# Design review: a minibinder against a secreted protein from Gammaproteobacteria

Target sequence: MKKGCLLLLTLGALVGTAHASSDEAWAKGDQAMKTACLKASQLKNPQIASGIMLFDDSVGYSSVVISGRYPQAHMKNQRGRELCLWQRATQKAHVTEADTLLTLKR

Starting binder sequence: GSGELSQALANFARLIARIAKKISPEDAVAIGAQLFRNFFDPGEVSDEDLEDFLKEAEEEAKDDPKLKEALAELYAKMIRIKNQ

A model of the two together, with the target as the first chain:
């Protein structure tokens, strides 16, 4: 029984599969977040307008900015922006108005 | 422009109060500090602008002691971020 050969096979297989599974899980989580955020939007033609902001791990939230246009006629098709807060453990999106927040970042 | 930025910080206090109600006061503090760093230029924020945040936060939290404590904690974090 060759100790080094057995040890390498065990460690390599476990590490390789764990890393690949972990990366795939994060990519699926990001897709689920973006889909849920866009579905929850109150805007017309909503689009993701930022990278994903990861909050502290103990909080377990991510955030993304949504851009689109107000659907109400009195808004004259003006652009609006929303903040989407995504709770990773529950897969739940909360969307709130954030237009005035976004106009400050020039 | 203290006028535009003052109104934006008052609006920010209202936003954080909405987040605290949807999620929790504790999480709103962490979220709020991150949003302040990402969407404001701390070097351009005056003490007067931060006072407008606090004024609106006190109105939002007048009947909610946990929210009041959270918004005060966020205010202290914003002062530290501004002064870095």
């Amino acid at each position: 029984m060759k100790k080094g050969c057995l040890l390498l096979l065990t460690l390599g297989a476990l590490v390789g599969t764990a890393h690949a599974s972990s990366d795939e899980a994060w990519a699926k989580g990001d897709q689920a977040m973006k889909t849920a955020c866009l579905k929850a939007s109150q805007l017309k033609n909503p689009q993701i307008a930022s990278g994903i902001m990861l909050f502290d791990d103990s909080v377990g939230y991510s955030s993304v900015v949504i851009s689109g246009r107000y659907p109400q006629a009195h808004m004259k098709n003006q652009r609006g922006r929303e903040l989407c807060l995504w709770q990773r453990a529950t897969q739940k999106a909360h969307v709130t108005e954030a237009d005035t927040l976004l106009t400050l970042k020039r | 422009g203290s006028g535009e930025l003052s109104q934006a910080l008052a609006n920010f206090a209202r936003l954080i109060a909405r987040i605290a109600k949807k999620i929790s006061p504790e999480d709103a503090v962490a979220i709020g500090a991150q949003l302040f760093r990402n969407f404001f230029d701390p070097g351009e924020v005056s003490d007067e602008d931060l006072e407008d945040f606090l004024k609106e936060a006190e109105e939002e939290a007048k009947d909610d002691p946990k929210l009041k404590e959270a918004l005060a904690e966020l205010y202290a974090k914003m002062i530290r971020i501004k002064n870095q």

All structures and binding effects described here are computed predictions, untested by experiment.

## Round 1: Asp27Trp, Leu35Tyr and Phe39Glu

With Asp27Trp, Leu35Tyr and Phe39Glu in helix 2, the binder is predicted to bind much more weakly than the starting design, which remains the parent until a variant improves on it. In the parent, Asp27 meets target Val59 and Tyr61, Leu35 meets target Leu83, and Phe39 lies against target Met53, Leu101, Leu102 and Lys105. The variant cannot be placed reliably. A carboxylate in the largely nonpolar surroundings of position 39 is a plausible cause, though it is not tested alone.

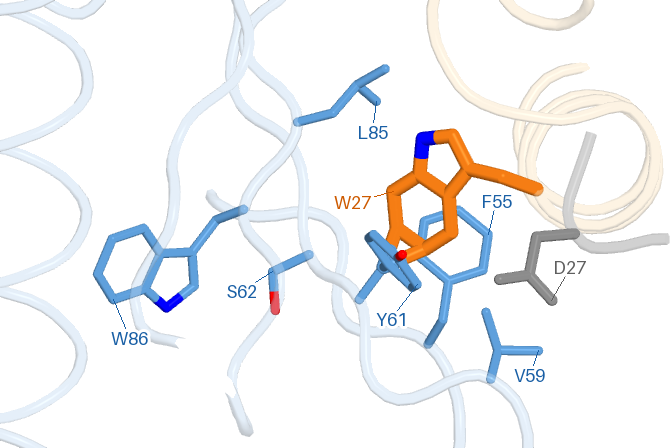
Asp27Trp, with the old side chain in gray, the new one in orange, and target residues including Val59 and Tyr61 in blue. Throughout, dashed lines are the polar contacts of just the one model drawn; some don't hold up in repeat predictions, and the text doesn't count them.

## Round 2: Lys22Gln

Lys22Gln, in helix 1, gives weaker predicted binding. The lysine only grazes target His94 and Val95, and glutamine stays similarly peripheral while also brushing Thr96. These contacts do not explain the loss.

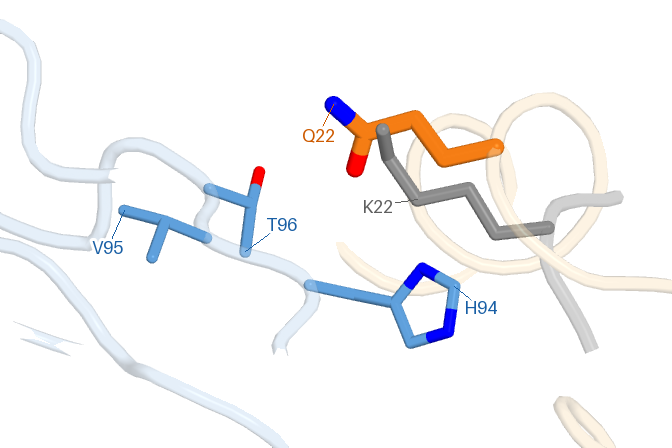
Lys22Gln beside target His94, Val95 and Thr96.

## Round 3: Ile23Val, Asp27Met and Ile31Phe

This variant combines Ile23Val in helix 1 with Asp27Met and Ile31Phe in helix 2, and is predicted to bind more weakly. The original residues together cover target Phe55, Val59, Tyr61 and Leu85. All three replacements are nonpolar, suggesting that hydrophobicity alone does not satisfy this patch, but their contacts are uncertain.

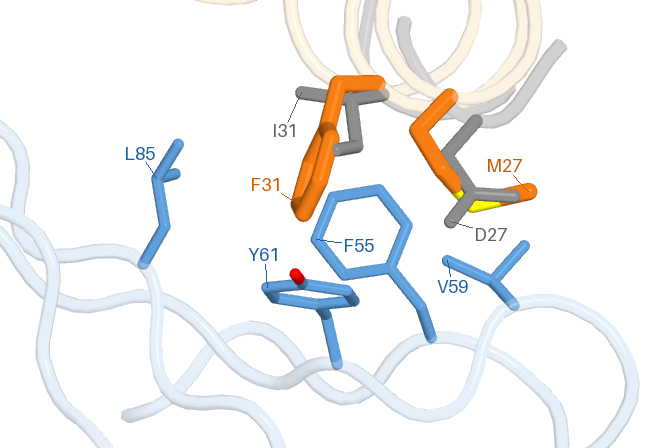
Ile31Phe and Asp27Met with target Phe55, Val59, Tyr61 and Leu85.

## Round 4: Phe12Ile, Ile31Phe and Leu35Met

Phe12Ile in helix 1, together with Ile31Phe and Leu35Met in helix 2, weakens predicted binding. The parent sets Phe12 against target Leu101, Ile31 against target Phe55 and Leu85, and Leu35 against target Leu83. Reshaping all three may spoil the fit to these leucines, although there is no dependable pose to check.

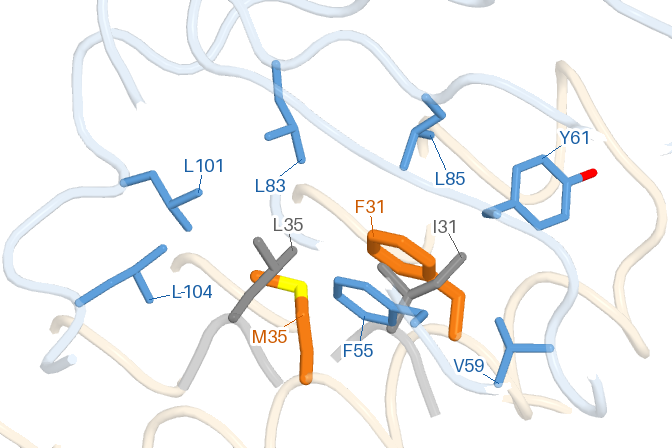
Ile31Phe and Leu35Met near target Phe55, Leu83, Leu85 and Leu101.

## Round 5: Asp27Trp

Carrying only Asp27Trp, the binder is predicted to bind more weakly. Tryptophan retains the contacts with target Val59 and Tyr61, reaches Ser58 and hydrogen-bonds to its backbone. Binder Ile31 also gains contact with target Val59. The added contacts leave the decline unexplained; the lost charge or the bulky ring may cost more than they return.

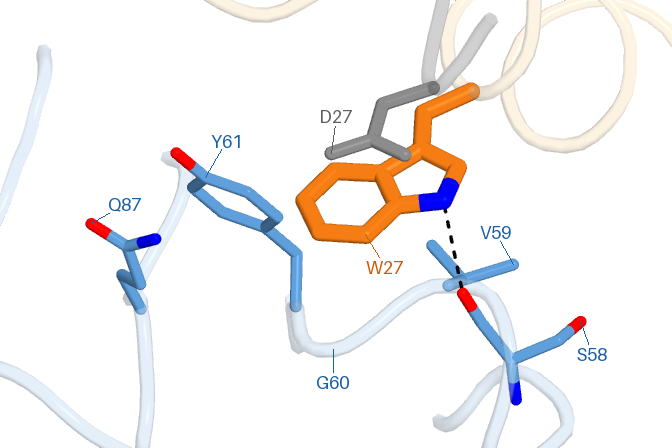
Asp27Trp alongside target Ser58, Val59 and Tyr61.

## Round 6: Ala30Tyr, Gln34Met and Phe40Glu

Ala30Tyr and Gln34Met in helix 2, with Phe40Glu in the following loop, make predicted binding far weaker. Originally, Ala30 skims target Val59, Gln34 rests on target Phe55, and Phe40 covers target Leu101 and Leu104. The new arrangement is unresolved. Glutamate is a poor partner for leucines and tyrosine could crowd position 30, but the effects cannot be separated.

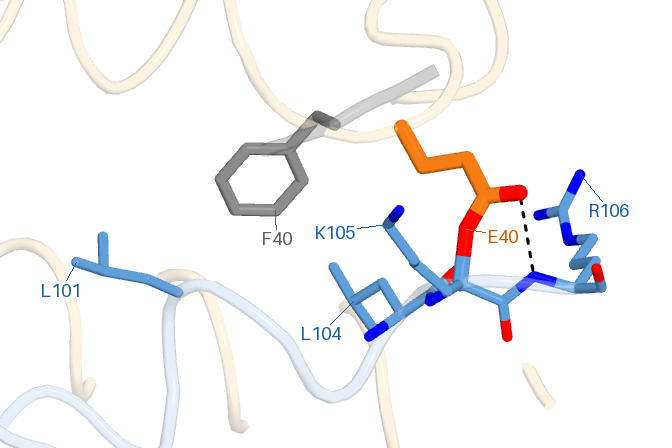
Phe40Glu with target Leu101, Leu104 and Lys105.

## Round 7: Ile31Phe

On its own, Ile31Phe yields a design predicted to bind more weakly. The ring keeps isoleucine's partners, target Phe55 and Leu85, and adds Ser63 and Leu83. Elsewhere, binder Phe12 loses target Leu101, so the extra bulk may shift the binder at the expense of another patch.

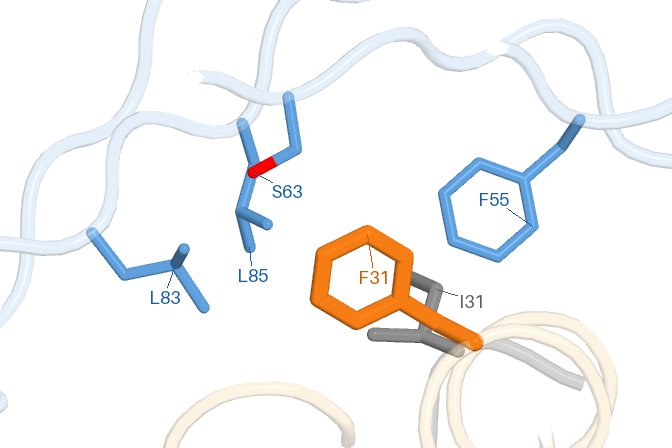
Ile31Phe among target Phe55, Ser63, Leu83 and Leu85.

## Round 8: Ile23Val, Ile31Gly and Phe39Leu

The Ile23Val, Ile31Gly and Phe39Leu variant is predicted to bind much more weakly, and its placement is uncertain. Each substitution shrinks a nonpolar contact residue: position 23 faces target Tyr61 and Leu85, position 31 target Phe55 and Leu85, and position 39 the patch around target Leu102. Lost packing is a likely cause, and glycine may also destabilize helix 2.

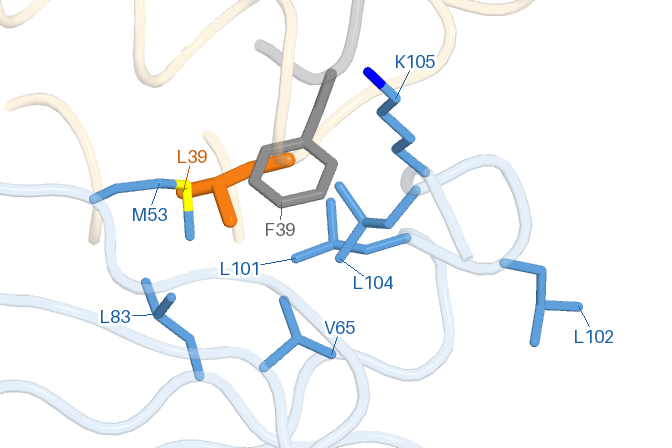
Phe39Leu near target Met53, Leu101, Leu102 and Lys105.

## Round 9: Ile19Leu

Ile19Leu, in helix 1, leaves predicted binding essentially unchanged and is not kept. Either isomer reaches target Leu85. Binder Leu15 gains target Ala98, and binder Gln34 gains packing and a backbone hydrogen bond with target Asp56, while binder Asn38 loses its backbone hydrogen bond to target Lys105. These changes may offset one another.

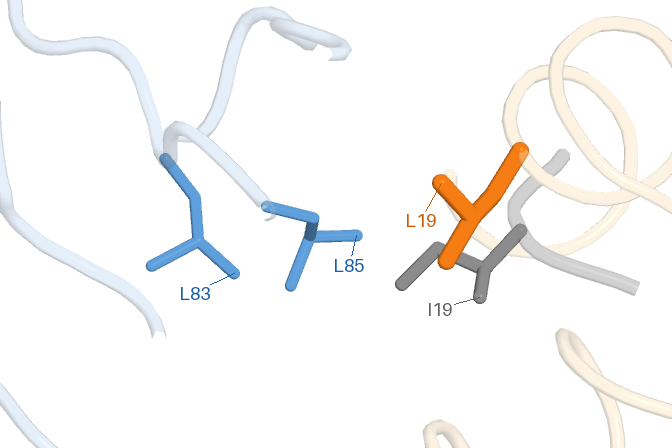
Ile19Leu beside target Leu83 and Leu85.

## Round 10: Leu15Asn

With Leu15Asn in helix 1, the design is predicted to bind far more weakly. Leucine makes only glancing contact with target Thr96, Glu97 and Leu101, yet its replacement leaves no trustworthy pose. Asparagine is polar and a poorer helix former, so it may be costly to bury or may unsettle the helix. Light contact does not make a residue dispensable.

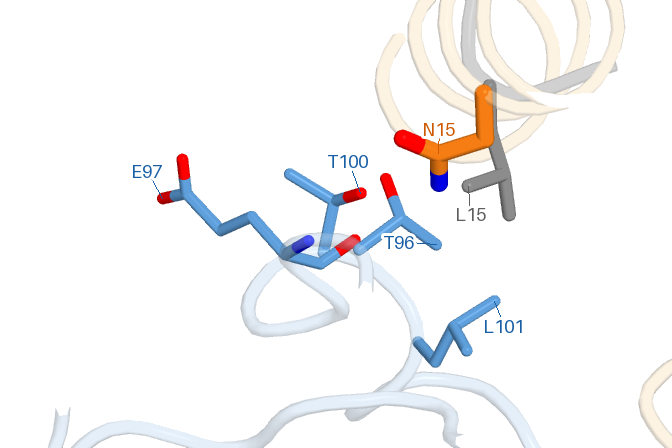
Leu15Asn with target Thr96, Glu97, Thr100 and Leu101.

## Round 11: Phe12Val

The helix 1 substitution Phe12Val weakens predicted binding. Valine scarcely reaches target Leu101, which the ring covers in the parent. Binder Ala8 also loses target Leu104, binder Leu35 loses target Leu83, and the backbone hydrogen bond from binder Asn38 to target Lys105 disappears. The large side chain appears to help seat both helices.

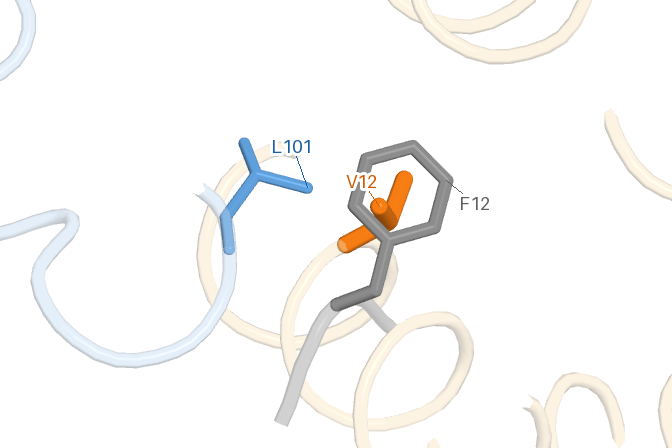
Phe12Val and target Leu101.

## Round 12: Phe40Val

The loop variant Phe40Val is predicted to bind more weakly. Phenylalanine spans target Leu101 and Leu104, and valine, though also nonpolar, may be too short to do so. That reading is tentative because the variant has no reliable placement.

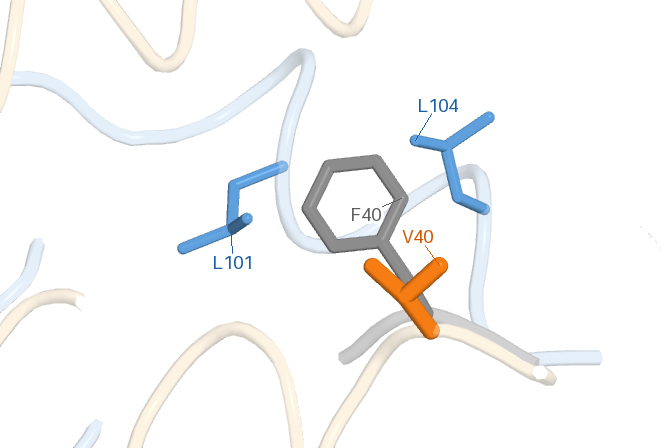
Phe40Val overlaid on the parent's pose, with target Leu101 and Leu104.

## Round 13: Ile19Thr, Ile31Thr and Asn38Leu

Combining Ile19Thr in helix 1 with Ile31Thr and Asn38Leu in helix 2 gives weaker predicted binding. Thr19 still meets target Leu85, while Thr31 keeps target Phe55 but trades Leu85 for Tyr61. Leu38 retains target Met53 without the backbone hydrogen bond to Lys105, and binder Arg18 loses its hydrogen bond to target Thr96. Both the missing bonds and the hydroxyls on a nonpolar surface could contribute.

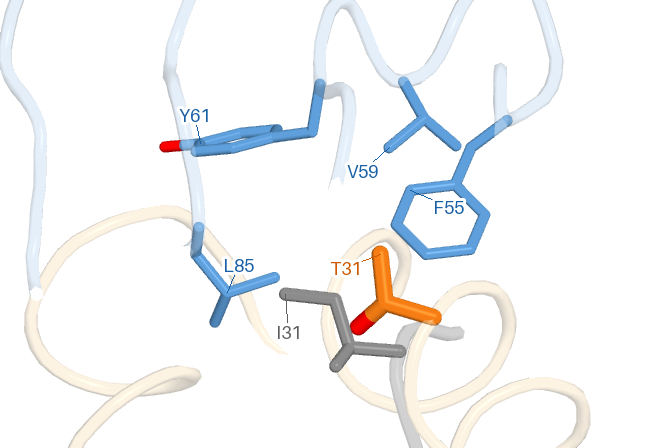
Ile31Thr among target Phe55, Val59, Tyr61 and Leu85.

## Round 14: Leu35Phe

With Leu35Phe in helix 2, the binder is predicted to bind about as tightly as the parent, which stays in place. The ring adds target Met53 and Phe55 to the existing Leu83 contact, and binder Ile31 reaches target Val59. Binder Lys22 and Gln34 gain hydrogen bonds to the target backbone at Val95 and Asp56, respectively, but binder Asn38 loses its bond to target Lys105. The site seems to accept a ring without net benefit.

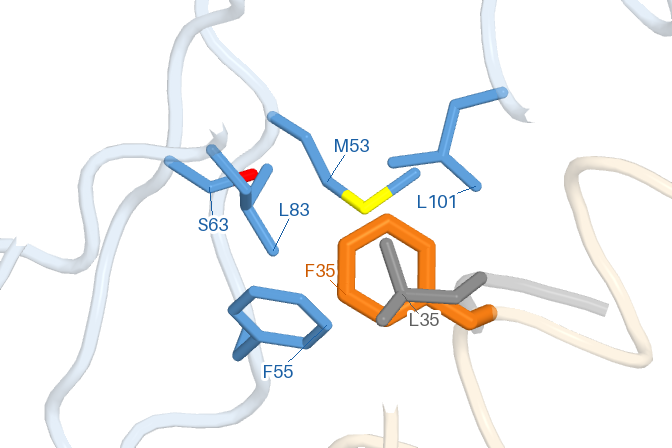
Leu35Phe near target Met53, Phe55 and Leu83.

## Round 15: Leu15Phe, Ala30Val and Phe39Tyr

Leu15Phe in helix 1, with Ala30Val and Phe39Tyr in helix 2, produces a design predicted to bind more tightly. It becomes the parent.

Where leucine only brushes the surface, Phe15 settles against target Leu83, Thr96, Glu97, Ala98 and Leu101. Val30 makes fuller contact with target Val59 than alanine does, and Tyr39 keeps phenylalanine's partners. Binder Gln34 gains a hydrogen bond to the backbone of target Leu54, while binder Arg18 exchanges its hydrogen bond to target Thr96 for packing. Filling spare room at positions 15 and 30 is a plausible explanation, but no substitution can be credited individually.

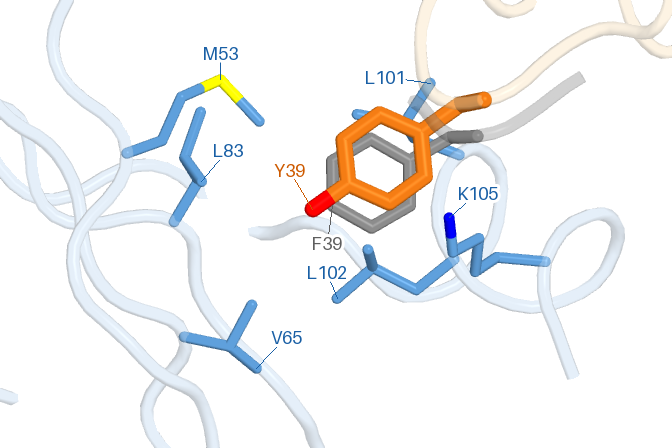
Phe39Tyr with target Met53, Leu101, Leu102 and Lys105.

## Round 16: Asn11His, Ile19Asn and Lys22Met

Asn11His, Ile19Asn and Lys22Met, all in helix 1, weaken predicted binding sharply and are dropped. In the new parent, Asn11 meets target Thr100, Ile19 meets target Leu85, and Lys22 lies along target Thr96 while hydrogen-bonding to the Val95 backbone. Methionine cannot donate that side-chain bond, and asparagine suits a leucine partner poorly. Without a credible pose, both explanations remain conjecture.

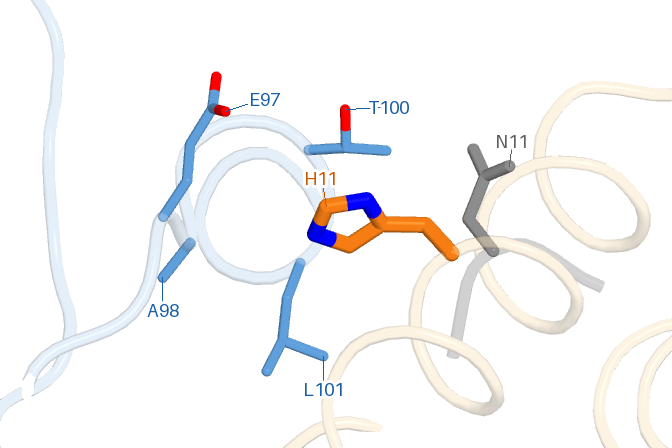
Asn11His beside target Glu97, Ala98, Thr100 and Leu101.

## Round 17: Lys22Gln, Asn38His and Tyr39Phe

This round joins Lys22Gln and Asn38His with the reversion Tyr39Phe; the result is predicted to bind more weakly and is set aside. Gln22 lacks lysine's hydrogen bond to target Val95 and only skims that strand. His38 preserves asparagine's contacts, while Phe39 loses target Met53. Lys22Gln is a reasonable suspect given round 2, though the reversion may matter too.

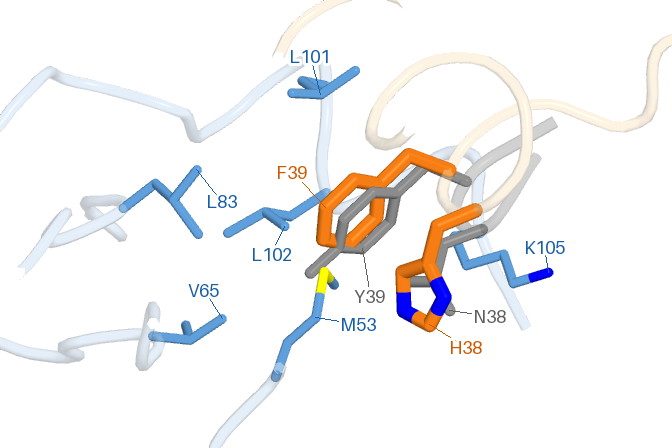
Tyr39Phe and Asn38His near target Met53, Leu101, Leu102 and Lys105.

## Round 18: Asn38His

With Asn38His alone, near the end of helix 2, the binder is predicted to bind more tightly, and the substitution is kept. Like asparagine, histidine rests against target Met53 and uses its backbone to hydrogen-bond to target Lys105. The unchanged contacts do not explain the gain, though the ring may cover methionine better. The comparison also points to Lys22Gln, Tyr39Phe or both as the cause of round 17's decline.

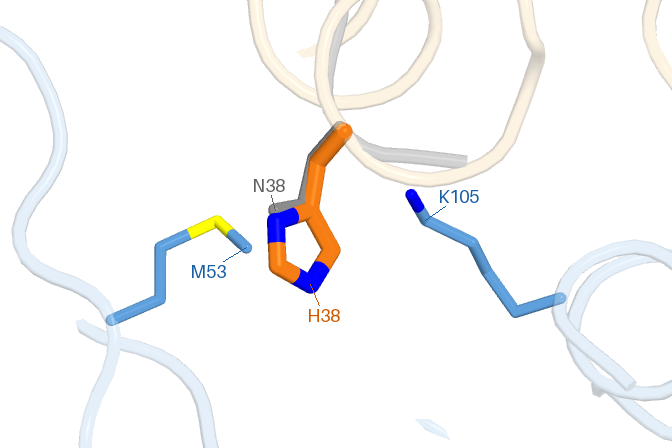
Asn38His with target Met53 and Lys105.

## Final design: Leu15Phe, Ala30Val, Asn38His and Phe39Tyr

The best design carries these four substitutions and is predicted to bind much more tightly than the starting binder, with a confidently modeled interface.

Final sequence: GSGELSQALANFARFIARIAKKISPEDAVVIGAQLFRHYFDPGEVSDEDLEDFLKEAEEEAKDDPKLKEALAELYAKMIRIKNQ

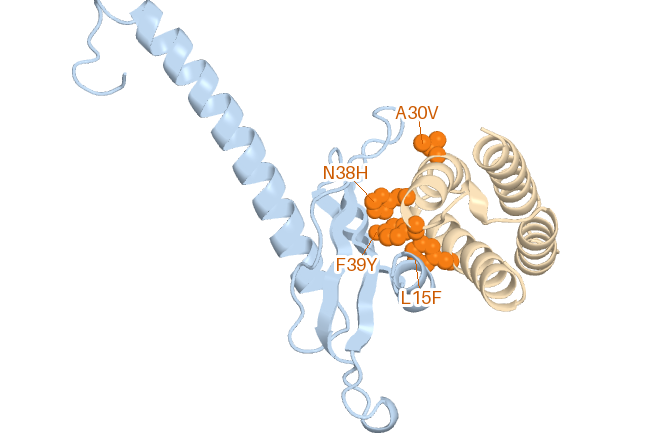
The final complex, with the target in pale blue, the binder in pale orange and the substituted side chains as orange spheres.

## What the target wants from a binder

The predictions favor a closely fitted, largely nonpolar face across two helices. Aromatic residues at binder positions 12, 15, 39 and 40 cover the target's helical patch of Leu101, Leu102 and Leu104. Medium aliphatic residues at binder positions 19, 23, 31 and 35 suit target Phe55, Tyr61, Leu83 and Leu85, with leucine tolerated at 19 and phenylalanine at 35.

Around this core, the predictions prefer binder Lys22 to glutamine, Asp27 to tryptophan and His38 to asparagine. Val30, Phe15 and Tyr39 are supported as a group. Binder Arg18 and Gln34 supply hydrogen bonds to the target backbone, which argues for keeping polar side chains there.

The predictions discourage shrinking positions 12 or 40 to valine, placing asparagine at 15, or enlarging 31 to phenylalanine. Combinations that put glutamate at 39 or 40, or polar residues at 19 or 31, also fare poorly. Added contacts alone are an unreliable guide to tighter predicted binding.